# Fitting a nanobody to a Streptomyces head-tail adaptor protein

A phenylalanine sits almost at the N-terminal tip of the target, a head-tail adaptor protein from Streptomyces. It marks one end of a site that runs across several strands to a leucine-bearing loop.

Target sequence (possibly one domain of the protein): MFGASPLLDQTVQHIARHEGEDDRGNDAWIEADPVDVERCSVQPLDSVEYLTSASNQIVSRWQFFGPPDMGLSGTDLIAVDGARYEVDGKPGIVRSLAPFLAHTSAILKEYTG

Starting nanobody: QVQLVESGGGSVQAGGSLRLSCAASGSTSNIYEMGWYRQAPGKQRELVAAITSFGETYYADFVKGRFTISRDNAKNTVYLQMNSLKPEDTAVYYCKALRLRYPGSSDDDDYWGQGTQVTVSS

Modelled complex:
């Protein structure tokens, strides 16, 4: 949908993760302390233009935009509005026509862990 | 595919105003930025103004508050209101759009309109 987007007016928590072990010695993701990131947008995707690789089934996804220097990794979490999301795939930097208007772009899915 | 169609160009005396429109059609849902460029004879095409899907705007220094970029999401259209026009504003004005190839991608495509002539006589 052309330009029907909210403002960059959300503050999210960026939760970096790294590989480690749980209390039982099993492989686990270890969460870092959350960092607040201003000027973000987390919006549900209308699924017409998004398909899973294996099917035409519609799945819940969100489009994330944030500042270009937040350092978001494909293994990180985003927390906002009482919900936690993990990155689906890899984040990227989308360029701008203008100086200083690049953004981090990513797809999010709900995190249930 | 995205198609961009500019309109609103023409001739005007110095000090006058024109409003350019750029209507987008086709696969417009992932357009995340649009802007206006201009190219005068013998010069390189230069960015005039840009607007993101979030409403963030940019203006080149030569605009000096005379132009305003805006959008109408319902019409998939971006406008350039040009006031206090000067002969040096004479150029072909082009609309450009950046579109993500899919949501969340960092890969994009760019699209250009055909251009509309603006002529400002002294």
């Amino acid at each position: 949908m052309f330009g029907a987007s909210p403002l960059l007016d959300q503050t999210v928590q960026h939760i970096a993760r790294h590989e480690g072990e749980d209390d039982r010695g099993n492989d686990a993701w270890i969460e870092a302390d959350p960092v607040d990131v201003e000027r973000c947008s987390v919006q549900p995707l209308d699924s017409v233009e998004y398909l899973t690789s294996a099917s035409n089934q519609i799945v819940s996804r969100w489009q994330f935009f944030g500042p270009p220097d937040m350092g978001l990794s494909g293994t990180d979490l985003i927390a906002v509005d009482g919900a936690r999301y993990e990155v689906d795939g890899k984040p990227g930097i989308v360029r701008s026509l203008a100086p200083f208007l690049a953004h981090t772009s990513a797809i999010l899915k709900e995190y249930t862990g | 595919q995205v198609q961009l169609v500019e309109s609103g160009g023409g001739s005007v005396q110095a000090g006058g105003s024109l409003r350019l429109s750029c209507a987008a059609s086709g696969s417009t849902s992932n357009i995340y930025e649009m802007g206006w460029y201009r190219q005068a004879p013998g010069k390189q095409r230069e960015l005039v103004a840009a607007i993101t899907s979030f409403g963030e705007t940019y203006y080149a220094d030569f605009v000096k508050g005379r132009f305003t970029i805006s959008r109408d999401n319902a019409k998939n259209t971006v406008y350039l209101q040009m006031n206090s026009l000067k002969p040096e504003d004479t150029a072909v004005y082009y609309c450009k759009a950046l579109r993500l190839r899919y949501p969340g991608s960092s890969d994009d495509d760019d699209y250009w309109g055909q251009g509309t002539q603006v002529t400002v006589s002294s």

All structures and binding outcomes here are computer predictions, not measurements. Numbering is sequential along each chain, not an antibody scheme.

At the start, the nanobody's CDR1 reaches the target's Phe2 and its Ser96–Leu97 loop. CDR2 covers a hydrophobic patch around the target's Phe65, while CDR3 lies along the strands and forms salt bridges with the target's Arg95. Every trial changes the nanobody and is compared with the reference, the best design so far.

## The Phe65 patch and the loop around Leu97

Trial 1. What does E33D/S53M/S106A/D108A, spread over all three CDRs, do?

Result: Predicted binding is improved, and this design becomes the reference. Asp33, though shorter than glutamate, keeps the hydrogen bonds to the target's Ser96 and Leu97 backbone. Met53 reaches the target's Phe65, and Ala106 rests on the target's Gly92 as serine did. Ala108 trades the Arg95 salt bridge for a backbone hydrogen bond. The binder's Tyr32 gains contact with the target's Phe65 and His103, while its Leu47 leaves the interface. Better cover of Phe65 may explain the gain, but no single change can be credited.

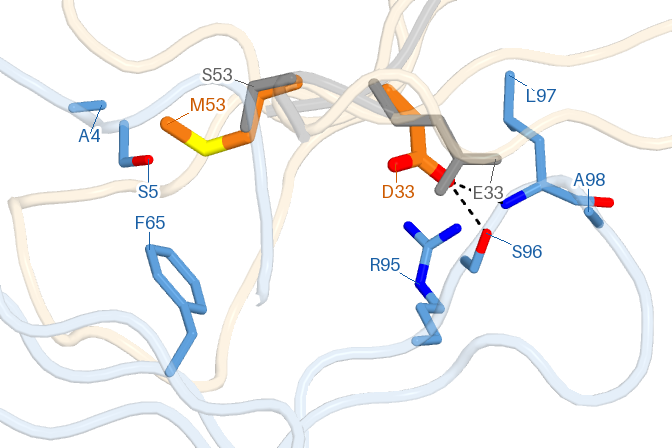
E33D and S53M near the target's Phe65, Ser96 and Leu97, with old side chains gray, new ones orange and target residues blue. The close-ups each come from a single predicted structure, whose polar contacts are dashed; the text counts only contacts that most of the models share.

Trial 2. How does E56D/D109T, in CDR2 and CDR3, fare?

Result: It comes out behind in the prediction. Glu56 packs on the target's Leu101 and hydrogen-bonds to its His103. Aspartate keeps the charge but appears too short to do either. Position 109 has little contact before or after, so lost reach at 56 is the likelier cause.

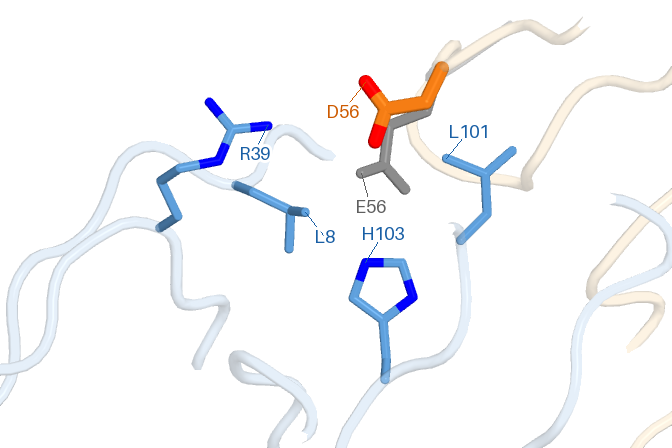
E56D beside the target's Arg39, Leu101 and His103.

Trial 3. What follows from Y32H/T52Y/L98V/A108D?

Result: The changes are predicted to destabilize the complex greatly. No reliable binding pose emerges, so the cause is uncertain. In the reference, Tyr32 spans the target's Phe65, Val94, Ser96 and His103, and Leu98 lies against target residues 95 to 97. Smaller replacements may leave gaps, while tyrosine at 52 may crowd its neighbors.

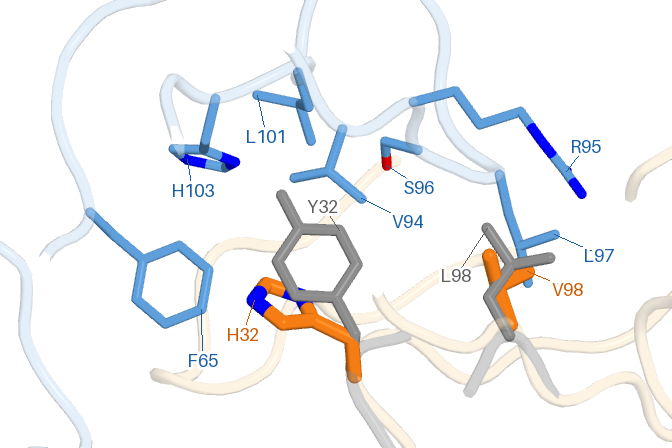
Y32H and L98V, laid onto the reference pose, near the target's Phe65, Val94, Leu97 and His103.

Trial 4. What happens in CDR2 with T52N/F54P?

Result: The modelled interaction gets much weaker. Asn52 gains a hydrogen bond to the target's Leu101 backbone. However, Phe54 covers the target's Pro6, Leu7, Leu8 and Phe65, and proline retains only Leu8. The new polar contact probably cannot repay that loss of hydrophobic packing, and proline may also distort the loop.

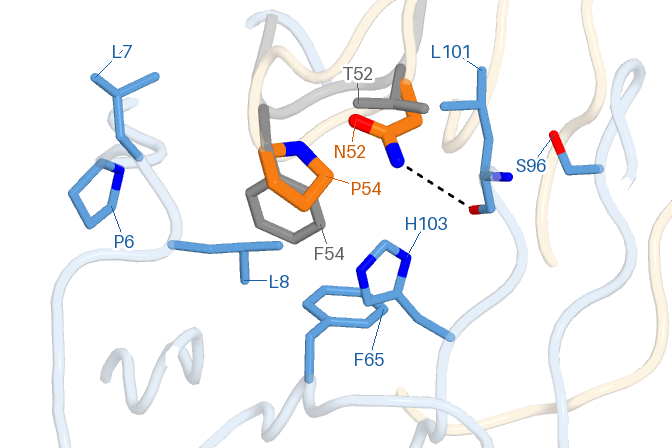
F54P and T52N with the target's Pro6, Leu8, Phe65 and Leu101.

Trial 5. Where does Y32K/L100A, in CDR1 and CDR3, leave the design?

Result: Predicted binding is essentially unchanged, and the reference stays. Lys32 packs on the target's Val94 and His103 and keeps the His103 hydrogen bond, so a long chain with a polar tip can do part of tyrosine's job. Ala100 loses leucine's contacts with the target's Phe65 and Val94. A new salt bridge from the binder's Glu56 to the target's Arg39 may compensate.

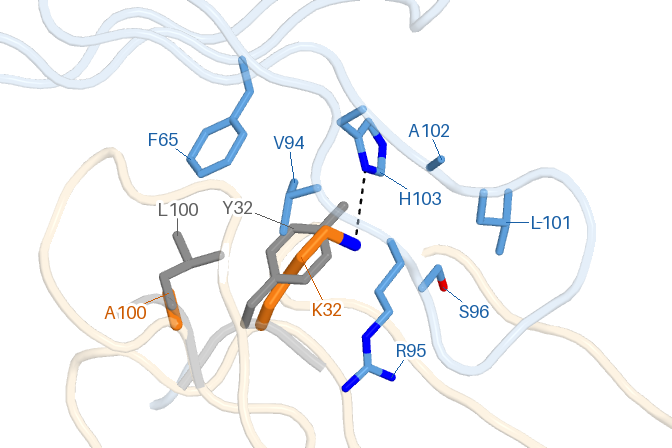
Y32K and L100A near the target's Phe65, Val94 and His103.

## The strands under CDR3 and the neighboring loops

Trial 6. What is the effect of Y102I/G104P in CDR3?

Result: The pair is computed to be unfavorable. Gly104 makes a backbone hydrogen bond to the target's Ser105, and this disappears with proline, which has no amide hydrogen and restricts the backbone. The binder's Pro103, Ser105 and Ala106 lose contacts too, suggesting that this stretch lifts away. Ile102 only grazes the target's Glu49.

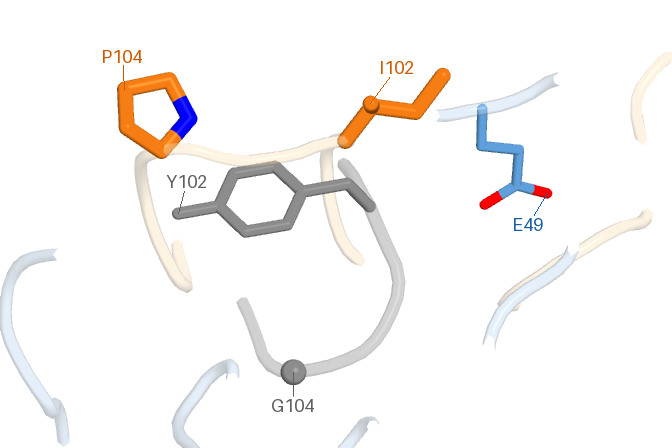
G104P and Y102I near the target's Glu49, with the old binder laid onto the new pose.

Trial 7. How does the complex respond to Y32T/E56Y/Y58L/G104S?

Result: Predicted binding is sharply reduced. Thr32 loses tyrosine's whole footprint, including the bond to the target's His103. Tyr56 also gives up His103, bonding to the target's Arg39 instead, and Leu58 exchanges the target's Pro99 for Phe100. Ser104 packs on the target's Ile107 as CDR3 rearranges its backbone bonds. Abandoning His103 from both sides is a plausible contributor.

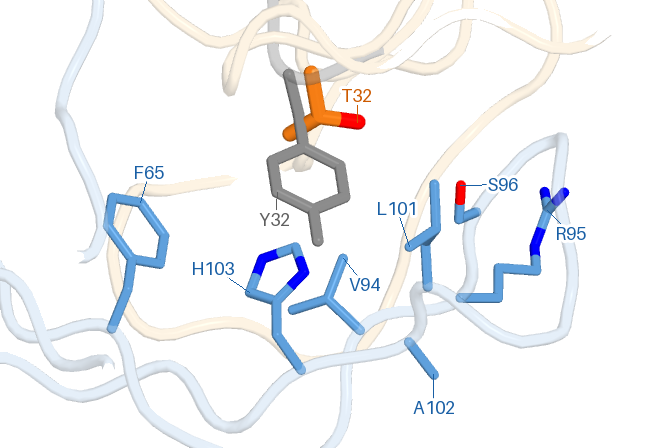
Y32T with the target's Phe65, Val94 and His103.

Trial 8. What comes of G35R/T52V/F54Y/D109L?

Result: This variant falls far behind in the prediction. It has no dependable pose from which to read contacts. Arginine may not fit where Gly35 sits close to the target's Leu97, and Tyr54 would bring a hydroxyl to a hydrophobic patch, but both explanations are conjecture.

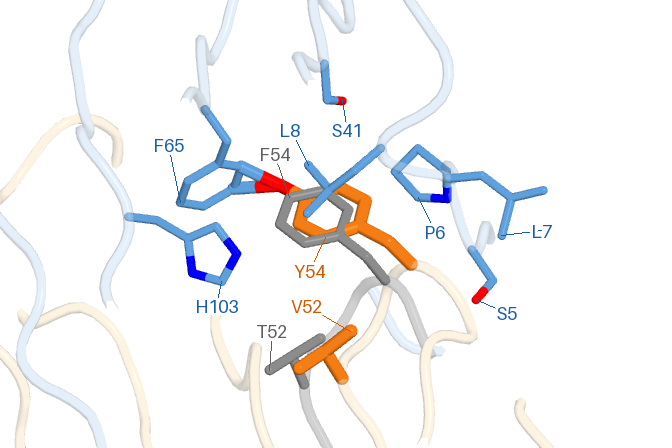
F54Y and T52V near the target's Pro6, Leu8, Phe65 and His103.

Trial 9. What does Y32W/Y58F/G104Y/D109G bring?

Result: The modelled interaction gets weaker. Trp32 packs on the target's Phe65 and Val94 but makes no bond to His103, and the binder's Met53 and Leu100 lose Phe65, perhaps displaced by the larger ring. Phe58 shifts from the target's Pro99 to Phe100. Tyr104 packs on the target's Gln63 but loses glycine's backbone bond, while position 109 stays out of contact.

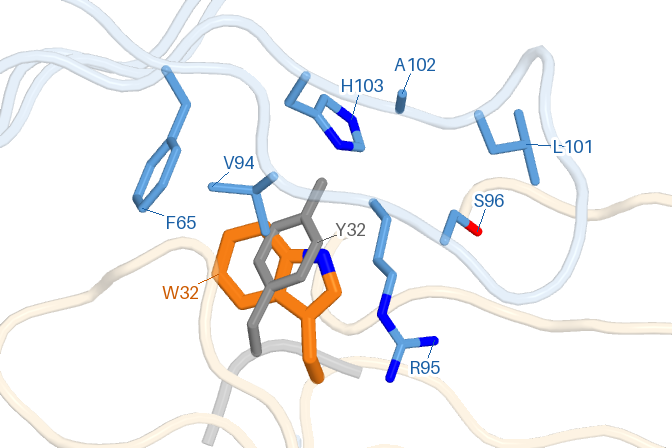
Y32W beside the target's Phe65, Val94 and His103.

Trial 10. How does Y58P/L98V/Y102W/S105R compare?

Result: It is predicted to destabilize the complex. Pro58 moves from the target's Ala98 and Pro99 to Phe100 and Leu101. Val98 only brushes the target's Leu97, and the binder's Ala108 and Asp110 release Arg95, so the grip on this loop probably loosens. Trp102 finds no steady partner. Arg105 keeps the bond to the target's Ser105, which uses the binder's backbone.

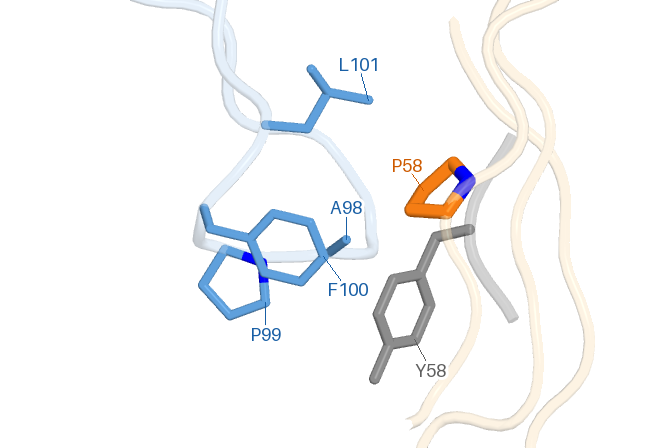
Y58P near the target's Ala98, Pro99, Phe100 and Leu101.

## The hydrophobic surface from Pro6 to Phe65

Trial 11. What is the outcome of D33H/F54V/Y58F/A108D?

Result: The set is computed to be strongly unfavorable. His33 preserves aspartate's hydrogen bonds, and Asp108 restores a salt bridge to the target's Arg95. Yet Val54, like proline earlier, reaches only the target's Leu8. Phe58 loses the target's Pro99, and the binder's Tyr32 loses His103. The repeated pattern suggests that a small side chain at 54 leaves too much of the patch uncovered.

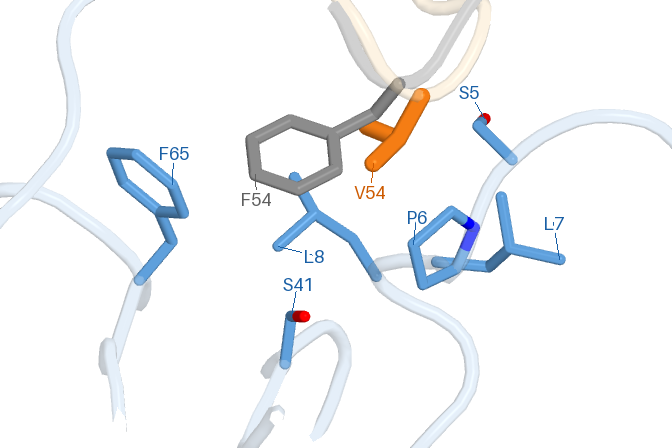
F54V with the target's Pro6, Leu7, Leu8 and Phe65.

Trial 12. What about F54L/G104K, in CDR2 and CDR3?

Result: Predicted binding is reduced. The pose shifts, and Leu54 packs on the target's Ser41 instead of the hydrophobic patch. Lys104 has no lasting contact, and the binder's Tyr32 again loses His103. Hydrophobicity alone may be insufficient at 54, although the lost glycine could also drive the shift.

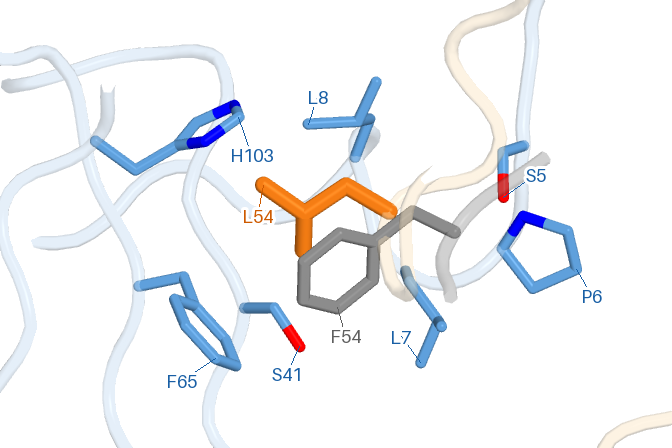
F54L near the target's Pro6, Leu8, Ser41 and Phe65.

Trial 13. How does Y32R/F54R/Y58F/G104R turn out?

Result: Predicted binding is greatly reduced. The pose is too uncertain to assign contacts. Arginines replace both aromatic residues that meet the target's Phe65, and burying their charges would be expected to be costly. Since lysine is tolerated at 32 in trial 5, positive charge there is unlikely to be the whole explanation.

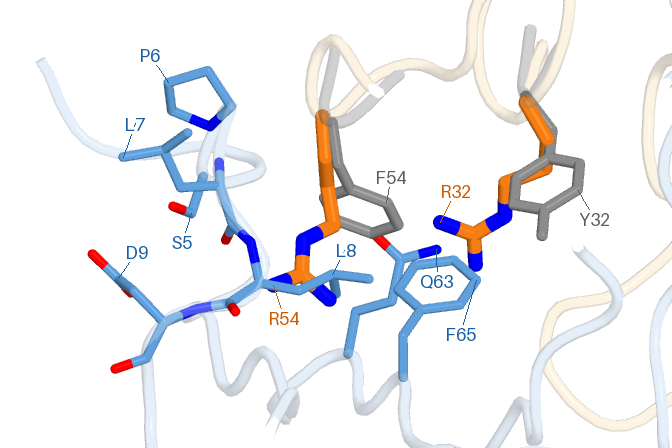
Y32R and F54R, laid onto the reference pose, near the target's Pro6, Leu8 and Phe65.

## The Leu97 loop and the N-terminus

Trial 14. What does M53F/L98D, in CDR2 and CDR3, do?

Result: The modelled interaction gets far weaker. Phe53 leaves the target's Phe65 for Met1, Ser5 and Pro6. Asp98 loses leucine's packing along the target's Arg95, Ser96 and Leu97, and forms no salt bridge with the arginine. Either loss could matter.

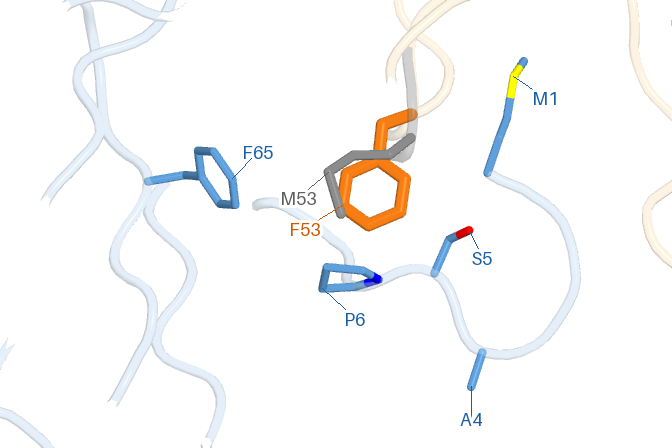
M53F with the target's Met1, Ser5, Pro6 and Phe65.

Trial 15. What happens with Y58I/L98E?

Result: The pair is predicted to destabilize the complex severely. No convincing pose is found. Together with trial 14, this suggests that an acid at 98 suits the target's Leu97 poorly, despite Arg95 nearby. Removing the Tyr58 ring from the target's Ala98 and Pro99 may add to the cost.

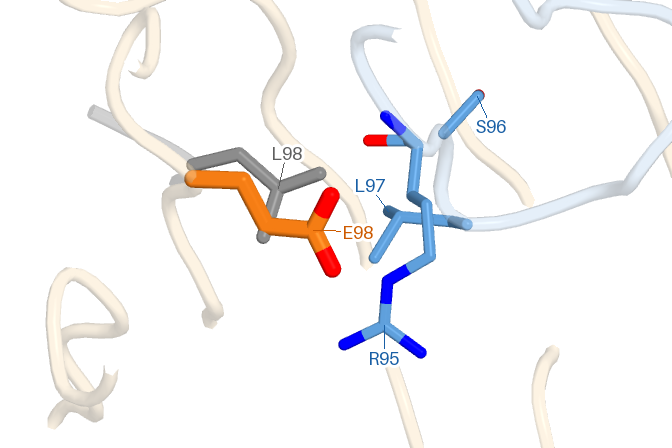
L98E beside the target's Arg95, Ser96 and Leu97.

Trial 16. How does M34L/L98Y, in CDR1 and CDR3, fare?

Result: It comes out ahead in the prediction and becomes the reference. Where Met34 only skims the target's Leu97, Leu34 packs on its Met1 and Phe2. The binder's Ala24 also meets Phe2, and its Ser29 and Tyr32 gain hydrogen bonds to the backbone of the target's Met1 and Val94, respectively. Tyr98 keeps contact with Leu97, while the binder's Ala108 and Asp110 let go of Arg95. Enclosing the N-terminus seems to outweigh that loss, though neither change is tested alone.

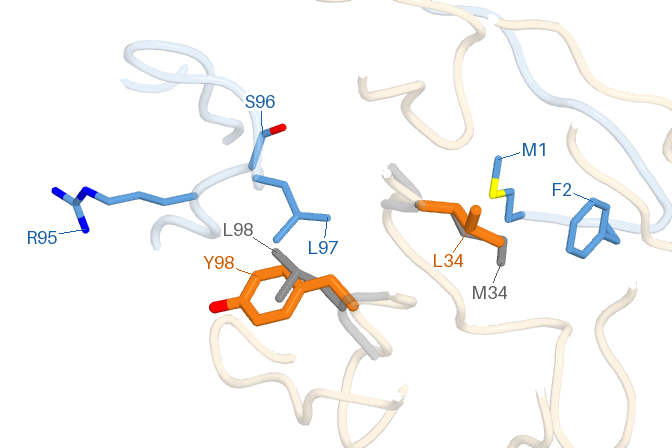
L98Y and M34L with the target's Met1, Phe2, Arg95 and Leu97.

Trial 17. What is the effect of T52K/Y58K in CDR2?

Result: It is computed to be highly unfavorable. Both lysines settle on the target's Phe100, and position 58 leaves the target's Ala98 and Pro99. The binder's Asp33 loses its packing and backbone bond with Leu97. Two long, charged chains appear to disturb the fit against this largely nonpolar loop.

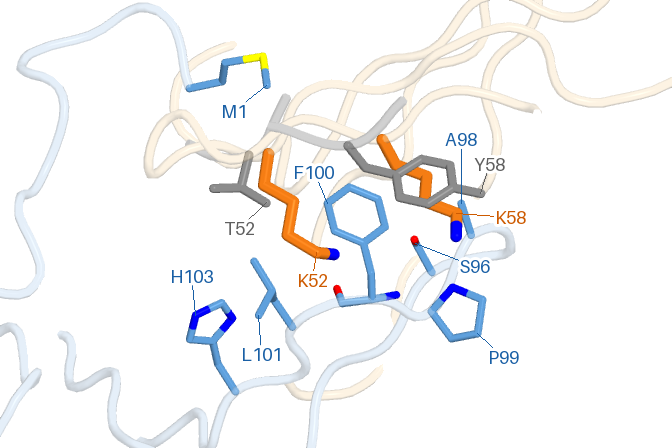
T52K and Y58K near the target's Ala98, Pro99, Phe100 and Leu101.

Trial 18. What follows from M53F/Y98L/A106S/A108P?

Result: The design lands far behind in the prediction. Leu98 regains its earlier contacts, Ser106 packs as alanine does, and Pro108 meets the target's Val94 and Arg95. The binder's Asp110 also recovers its salt bridge. But Phe53 again leaves the target's Phe65, this time for Phe2 and Gly3, and the binder's Ala24 and Ile31 lose Phe2. The rigid ring may disrupt packing that flexible methionine allows.

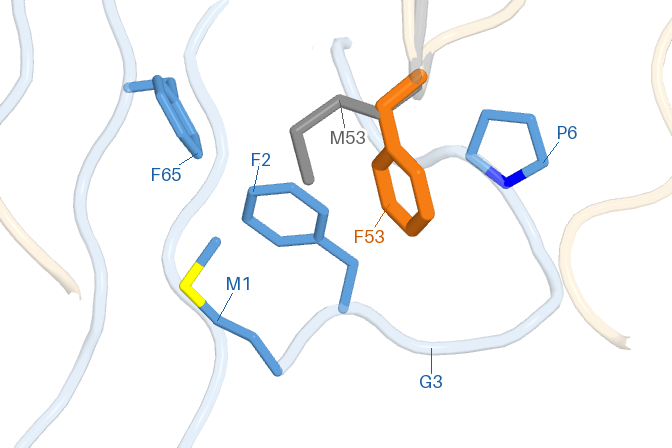
M53F among the target's Met1, Phe2, Gly3, Pro6 and Phe65.

## The whole interface

The best design is that of trial 16, carrying E33D/M34L/S53M/L98Y/S106A/D108A. Its predicted binding is much improved over the start, and its interface is modelled with confidence.

Final nanobody: QVQLVESGGGSVQAGGSLRLSCAASGSTSNIYDLGWYRQAPGKQRELVAAITMFGETYYADFVKGRFTISRDNAKNTVYLQMNSLKPEDTAVYYCKAYRLRYPGSADADDYWGQGTQVTVSS

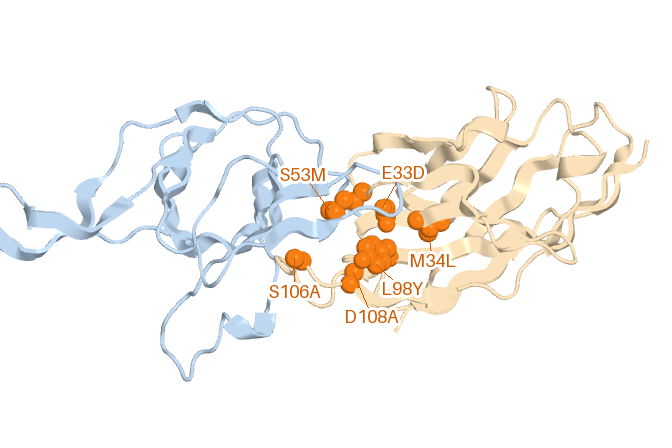
The final complex, with the target pale blue, the binder pale orange and side chains that differ from the start as orange spheres.

What does this target want from a binder? Because the changes come in groups, preferences at single positions are inferences. The predictions favor enclosing the target's Met1 and Phe2 with nonpolar side chains, including the binder's Ala24, Ile31 and Leu34. Over the Pro6, Leu8 and Phe65 patch, they favor a phenylalanine ring at binder position 54 and a flexible methionine at 53.

The target's His103 is best served by partners long enough to hydrogen-bond to it: Glu56 and Tyr32, with lysine at 32 tolerated alongside Ala100. Around the target's Leu97, the predictions favor a hydrogen-bonding Asp33, a large uncharged residue at 98 and tyrosine at 58. Gly104 appears to help CDR3 keep its backbone bonds to the target's strand.

The predictions argue against shrinking Phe54, putting phenylalanine at 53 or an acid at 98, adding long side chains at 52, and replacing Gly104. They also discourage trading hydrophobic packing for a salt bridge to the target's Arg95, a contact the best design does without.